User: What is the target, and where does the antibody sit on it?

Reply: It is the UPF0235 protein FRD01_16450 from Microvenator marinus, or possibly one domain of it. The modelled site spans the C-terminal helix and neighbouring strands. Structures and outcomes here are all computed predictions, with no lab measurement behind them.

User: These are the sequences, numbered sequentially along each chain.

Target: MSVFEAKDGGTLIRVYAAPRASKEAVIGEFDGMLKVAVKAPPVDGAANKAFEKFLGKKLGSPVTLVSGASGRRKVFWVEMDPEDVAARLA

Starting antibody Fv: VH: DVQLVESGGGLVQPGGSRKLSCAASGFTFSSYDMHWVRQAPEMGLEWVAYISSDGSKKYYGDTVKGRFTISRDNPKNTLFLQMTSLRSEDTAMYYCARGRRIAPNLYSPMNYWGQGTSVTVSS VL: NIMLTQSPSSLAVSAGERVTMSCKSTQSVLYTFFALNLLAWYQQKPGQSPKLLIYWASWRRSGVPDRFTGSGSGTDFTLTINSVQPEDLAVYYCHQTYSGFTFGGGTKLEIK

Predicted complex (target, then binder):
Amino acid sequence: MSVFEAKDGGTLIRVYAAPRASKEAVIGEFDGMLKVAVKAPPVDGAANKAFEKFLGKKLGSPVTLVSGASGRRKVFWVEMDPEDVAARLA
Amino acid sequence: DVQLVESGGGLVQPGGSRKLSCAASGFTFSSYDMHWVRQAPEMGLEWVAYISSDGSKKYYGDTVKGRFTISRDNPKNTLFLQMTSLRSEDTAMYYCARGRRIAPNLYSPMNYWGQGTSVTVSS
Amino acid sequence: NIMLTQSPSSLAVSAGERVTMSCKSTQSVLYTFFALNLLAWYQQKPGQSPKLLIYWASWRRSGVPDRFTGSGSGTDFTLTINSVQPEDLAVYYCHQTYSGFTFGGGTKLEIK
């Protein structure tokens, strides 16, 4: 199962969230999701905004959380073609 | 609009040489990898050669390795295939095609193709 | 080298019928970092150059009709046309970019 899905002219990214990490990074596939680490603590809102900011910076485009606000299994959306998403995250 | 236009085909004798060209337009040529793919009459597609966007990596199919050389002139938006020691089994339509290396060991498929140029190797 | 075997080699159907064709690889084509199967499908209509229909096994390229569906993973892949149209007359090729750049032998689709 791919970590990406096409939606509404953009790309959904299935993320396994790893907050409170020493480094911010895209780690790779875990359980059908893309494991992403951020430094922010796993406090609601703070971690989600940190993921949006990190992914947005990595992709060069605004990233929106679309599900999983309170869990480790999150889905984000970005208005980018999936090959460009893969290129920026690889 | 992305366009790829091959030229330089024609009739050639066995053992001969021929250089094919592919003129690219409608995209930043130097940002993309390129391929040559051929198709013998009434046959399937055979990948021939690959060149990276900066020309630093080149790969060849086993049937042409040592005889064909892929190259590119990025300022002129042109891809080349130098063919030598031609054989009758090299008779085919030759296509250039645009690819992309997304990351090390992650290559996209060829998303734009030219119309092809025909090479006939006959004695 | 990864070999791709397509079946059947040819078939003929009536317009409106459902068509399924197979592509099997000798090795997995899974790119693990993103869990992407690096398998594509091309359509080649008579007298034309190939056109990319589907990449990463199941992703339709923009502009490809949704009657075309790619599925499968690892080594076994399927292209399905759920209501064949007369303009779908073509040879269909699978293609992998995991190791090298090999094509399958093609499946020729004819419309009765």

What does light Phe34→Tyr do?

Reply: The mutant is predicted to bind much more weakly. Light Phe34, in CDR-L1, nestles among target Val3, Phe4, Leu34, Ala86, Leu89 and Ala90, with a backbone hydrogen bond to Val3. Tyrosine yields no reliable pose, perhaps because this nonpolar pocket cannot accommodate a hydroxyl.

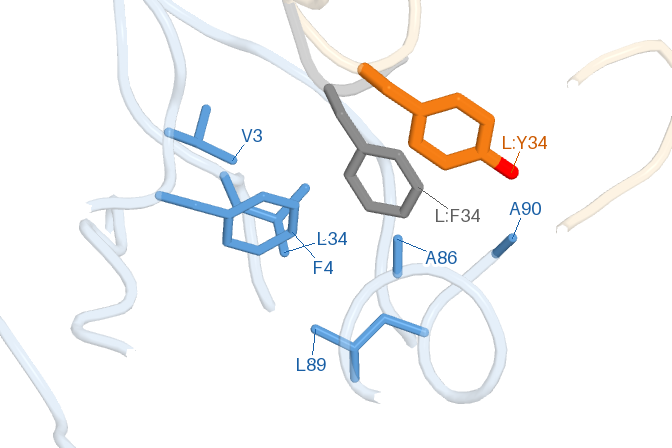
Light Phe34→Tyr on the earlier pose near target Val3, Phe4 and Leu89, with the old side chain gray, the new orange and the target blue. Only one of the repeated predictions is pictured each time, with dashes for its possible hydrogen bonds; the description keeps to bonds found in a majority of the models.

User: And heavy Asn111→Asp?

Reply: Predicted binding is stronger, and this becomes the working design. Neither side chain at this CDR-H3 position makes a steady target contact, so contacts do not explain the gain.

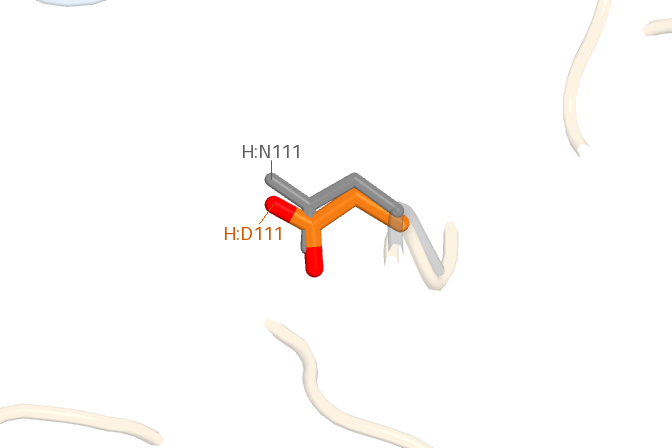
Heavy Asn111→Asp, with no target residue close enough to draw.

User: What about heavy Ile102→Arg with light Leu36→Thr?

Reply: The pair is predicted to destabilize the complex greatly. Heavy Ile102, in CDR-H3, rests against Glu83, Ala86 and Ala87 of the target helix, while light Leu36 grazes target Ser2 and Phe4. The mutant has no dependable pose. Arginine may suit the small alanines poorly, but either mutation could be responsible.

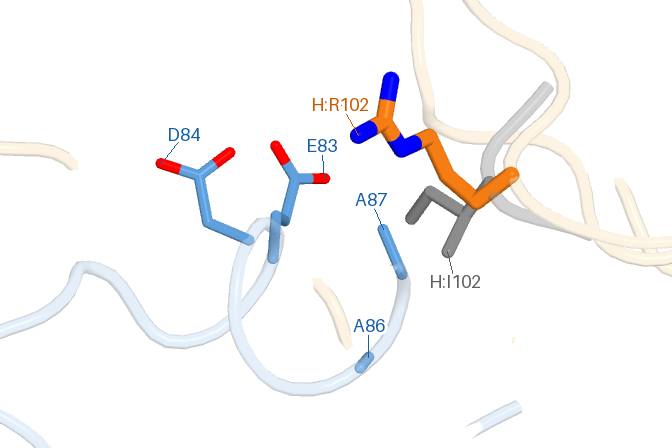
Heavy Ile102→Arg on the earlier pose, near target Glu83, Ala86 and Ala87.

User: Suppose heavy Ile102→Arg comes with heavy Arg100→His instead?

Reply: Predicted binding is far weaker, and the model cannot place the antibody with confidence. Heavy Arg100 forms a salt bridge with target Asp84, which a shorter, mostly neutral histidine is unlikely to keep. Both pairs share Arg102, which casts suspicion on it without isolating it.

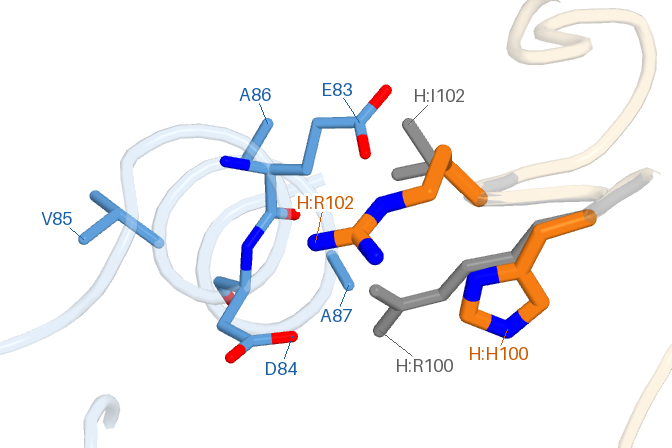
Heavy Arg100→His and Ile102→Arg on the earlier pose, near target Glu83, Asp84 and Ala86.

User: How does light Phe34→Val with light Trp59→Arg fare?

Reply: It is predicted to bind much more weakly. Light Trp59, in CDR-L2, lies against target Phe4, Glu5, Ala6 and Pro82, and light Phe34 fills its pocket. No convincing pose remains, plausibly because two aromatic surfaces go at once.

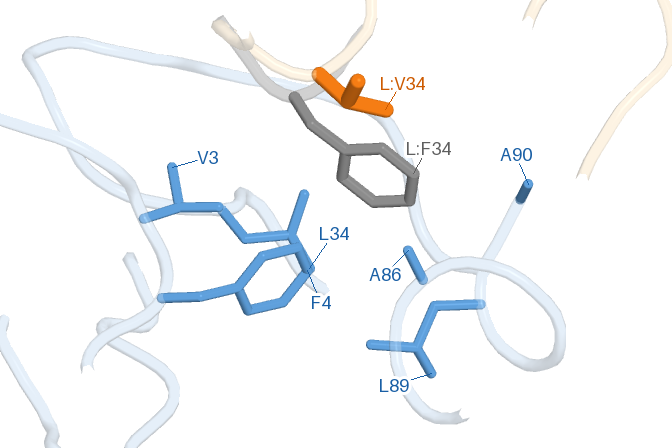
Light Phe34→Val on the earlier pose, near target Phe4, Leu34 and Leu89.

User: What happens with light Phe33→Gln?

Reply: Predicted binding is far weaker. Light Phe33 covers target Val26, Ile27 and Gly28 and makes a backbone hydrogen bond with Glu29. With glutamine, the antibody adopts a different pose, hydrogen bonding through the backbone to target Ser22. The ring probably helps hold CDR-L1 against the original strand.

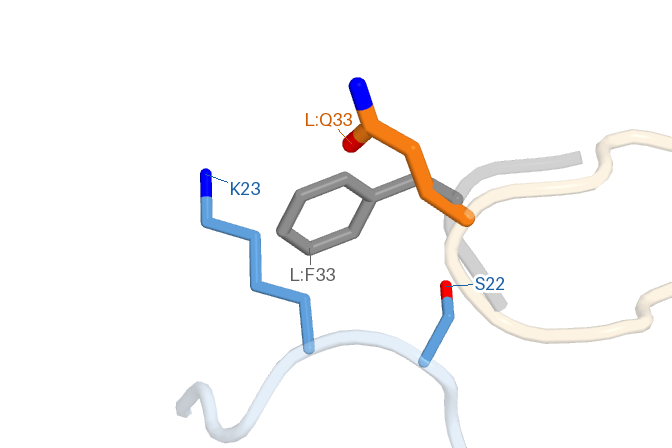
Light Phe33→Gln near target Ser22 and Lys23, with the old antibody laid onto the new pose.

User: And light Phe34→Leu?

Reply: This mutant is predicted to bind more weakly. Leucine keeps target Phe4, Ala86 and Ala90 but loses Val3, Leu34 and Leu89, although light Leu36 now settles against target Phe4. It seems to have suitable chemistry but too little reach.

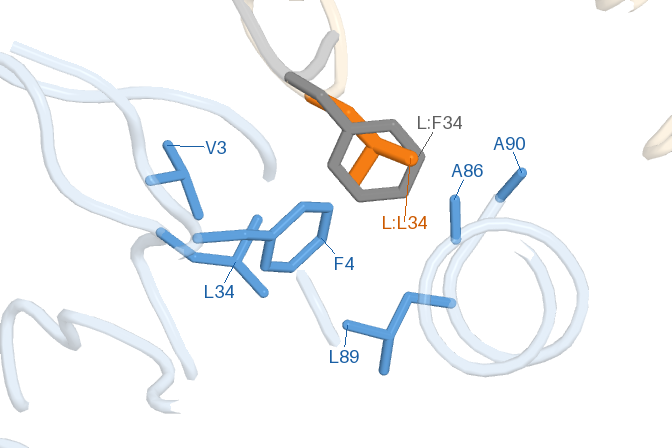
Light Phe34→Leu among target Val3, Phe4, Leu34, Ala86, Leu89 and Ala90.

User: What about light Phe33→Arg together with light Phe34→Met?

Reply: They are predicted to destabilize the complex severely, and no reliable pose emerges. The ring on the target strand becomes charged and the ring in the pocket becomes a flexible chain. Either could be costly.

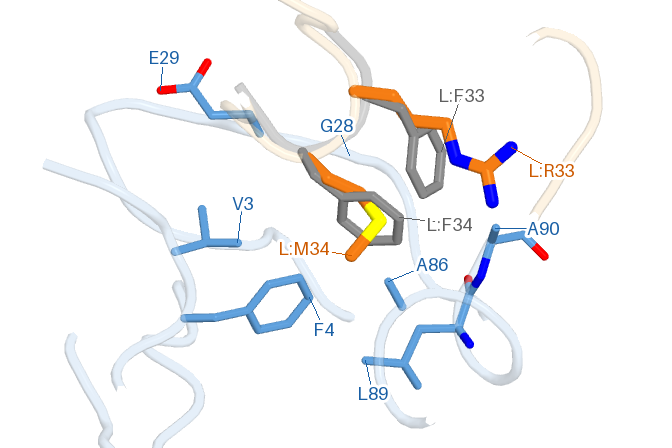
Light Phe33→Arg and Phe34→Met on the earlier pose, near target Phe4, Gly28 and Glu29.

User: And heavy Pro109→Asn with light Phe34→Gln?

Reply: Predicted binding is much weaker, with the pose left uncertain. Heavy Pro109 has no steady target contact, so a polar amide in light Phe34's pocket is the likelier cause, though an effect on CDR-H3 shape remains possible.

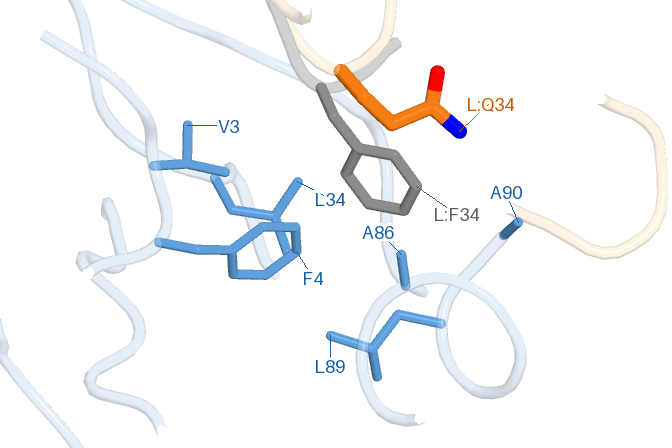
Light Phe34→Gln on the earlier pose, near target Val3, Phe4 and Leu89.

User: What does heavy Ala103→Tyr do?

Reply: It is predicted to bind far more weakly. Heavy Ala103 only brushes target Ala90, and tyrosine leaves no trustworthy pose. A large ring may crowd the helix end or disturb CDR-H3.

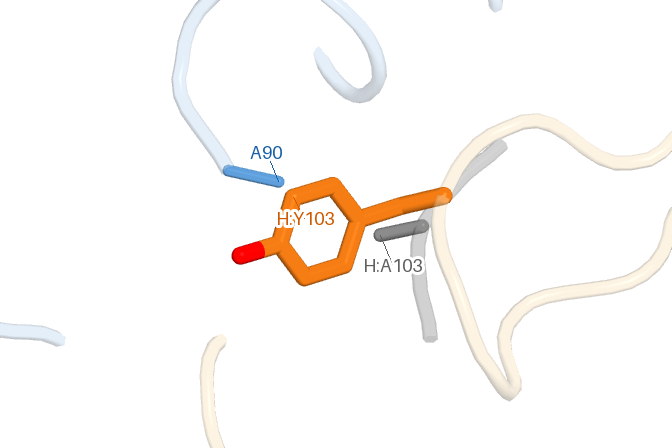
Heavy Ala103→Tyr beside target Ala90.

User: And heavy Ala103→Lys?

Reply: Predicted binding is again far weaker. Yet lysine lies against target Ala90, and heavy Ser108 gains a hydrogen bond to target Glu83, so the contacts do not account for the loss. Both substitutions suggest that this position prefers a small residue.

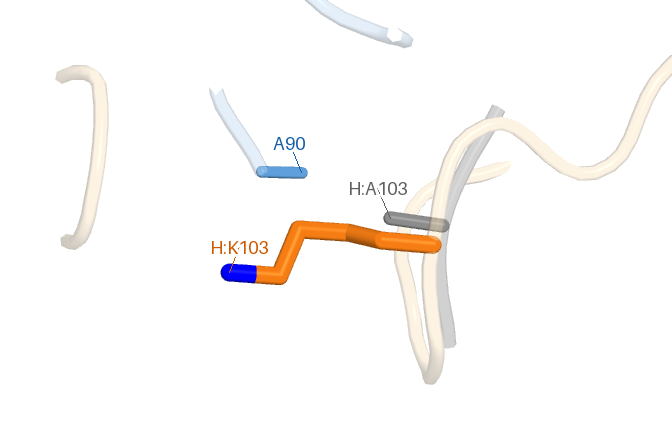
Heavy Ala103→Lys beside target Ala90.

User: How about heavy Arg100→Leu with light Trp56→Met?

Reply: The combination is predicted to destabilize the complex greatly, and the antibody finds no settled position. Leucine cannot form the salt bridge to target Asp84, and methionine lacks the broad ring that light Trp56 lays on target Pro82 and Glu83. Their effects cannot be separated.

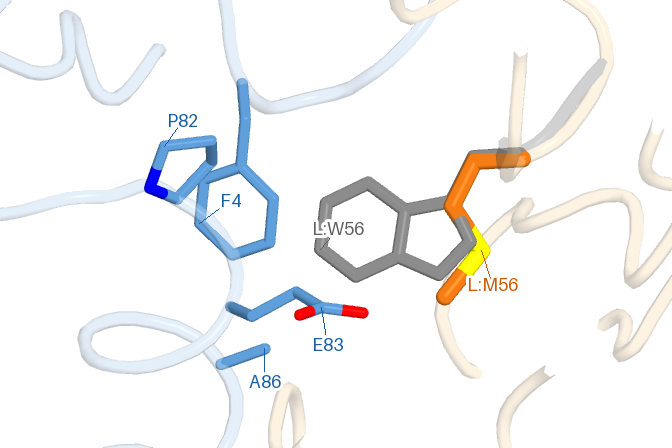
Light Trp56→Met on the earlier pose, near target Pro82, Glu83 and Ala86.

User: What about heavy Pro104→Lys?

Reply: It is predicted to bind more tightly and joins heavy Asp111 in the working design. Neither proline nor lysine touches the target steadily. Elsewhere, light Phe34 regains a backbone hydrogen bond to target Val3, light Leu36 meets target Ser2, and light Ala35 leaves target Glu29. The benefit may be indirect, through CDR-H3 shape or a positive charge suiting this acidic site.

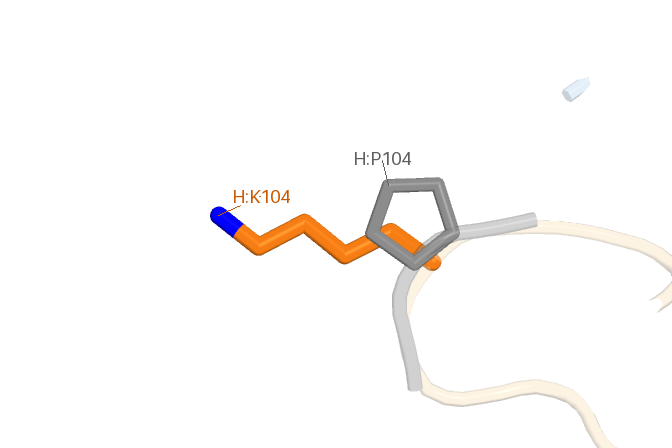
Heavy Pro104→Lys, with no target residue close enough to draw.

User: And heavy Leu106→Phe with light Trp59→Phe?

Reply: The pair is predicted to stabilize the complex, and both enter the working design. Heavy Phe106 presses on target Ala86, which leucine only skims. Light Phe59 keeps target Phe4 and Pro82, trading Glu5 and Ala6 for Ser2.

Light Phe33 also reaches target Ala90, light Trp56 reaches Ala86 and light Ala35 returns to Glu29, while the Val3 hydrogen bond and light Leu36's Ser2 contact disappear. Fuller packing around the helix may explain the gain, but neither mutation can take the credit alone.

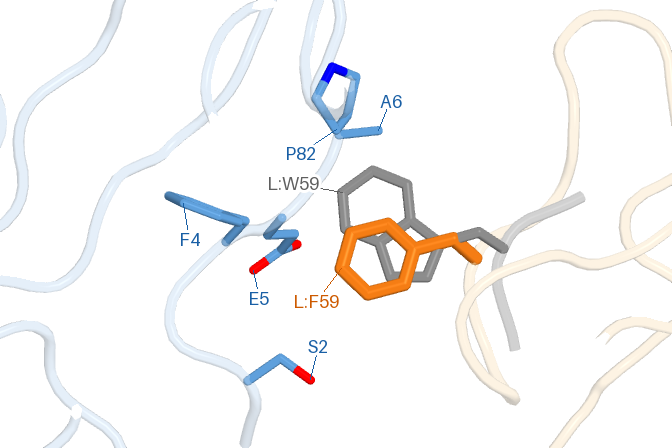
Light Trp59→Phe near target Ser2, Phe4, Glu5, Ala6 and Pro82.

User: What does light Phe34→Leu do in this background?

Reply: Predicted binding is weaker here too. Leucine holds only target Phe4 and Ala86, giving up Val3, Leu34, Leu89 and Ala90, so it again appears to underfill the pocket.

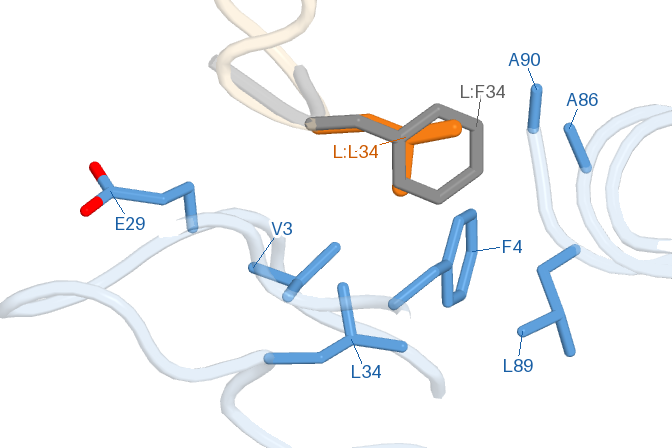
Light Phe34→Leu near target Val3, Phe4, Ala86 and Leu89.

User: And heavy Pro109→Ala?

Reply: Predicted binding is about the same, so the working design keeps proline. Its glancing contact with target Glu83 disappears with alanine and seems to matter little.

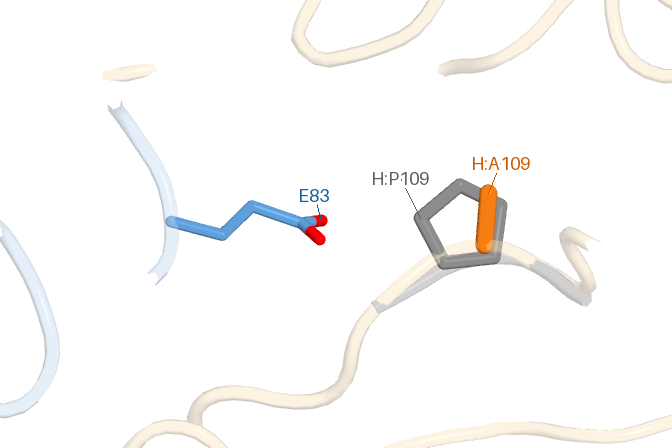
Heavy Pro109→Ala near target Glu83.

User: What about light Ala35→Lys?

Reply: Predicted binding is essentially unchanged, and alanine stays. Both residues lean on target Glu29, and lysine forms no salt bridge despite the opposite charge.

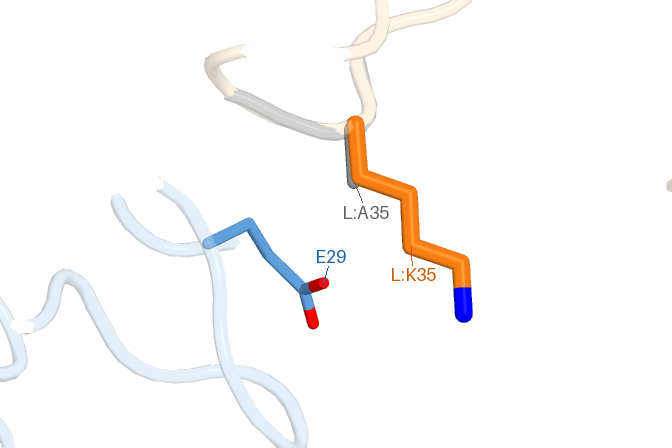
Light Ala35→Lys beside target Glu29.

User: Which design comes out best?

Reply: The one carrying heavy Asn111→Asp, Pro104→Lys and Leu106→Phe with light Trp59→Phe. It is predicted to bind much more tightly than the start, with a confidently modelled interface.

Its sequences are: VH: DVQLVESGGGLVQPGGSRKLSCAASGFTFSSYDMHWVRQAPEMGLEWVAYISSDGSKKYYGDTVKGRFTISRDNPKNTLFLQMTSLRSEDTAMYYCARGRRIAKNFYSPMDYWGQGTSVTVSS VL: NIMLTQSPSSLAVSAGERVTMSCKSTQSVLYTFFALNLLAWYQQKPGQSPKLLIYWASFRRSGVPDRFTGSGSGTDFTLTINSVQPEDLAVYYCHQTYSGFTFGGGTKLEIK

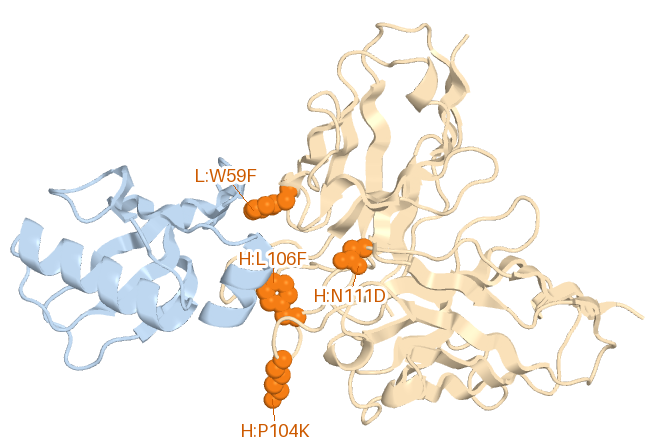
The final complex, with the target pale blue, the antibody pale orange and the mutated side chains as orange spheres.

User: So what does this target want from a binder?

Reply: The predictions favor phenylalanine at light 34, filling the nonpolar pocket between target Phe4 and the helix, and at light 33, covering target Val26 to Gly28. Around the helix, the favored design has aromatic light Trp56, light Phe59 and heavy Phe106, nonpolar heavy Ile102, and heavy Arg100 paired with target Asp84, though these are changed only in pairs. Heavy Lys104 and Asp111 help without steady contact, while light 35 tolerates lysine and heavy 109 alanine.

The predictions argue against smaller or more polar residues at light 34, polar ones at light 33, and large ones at heavy 103. Adding positive charge directly at this acidic interface brings no predicted gain in any mutant that tries it.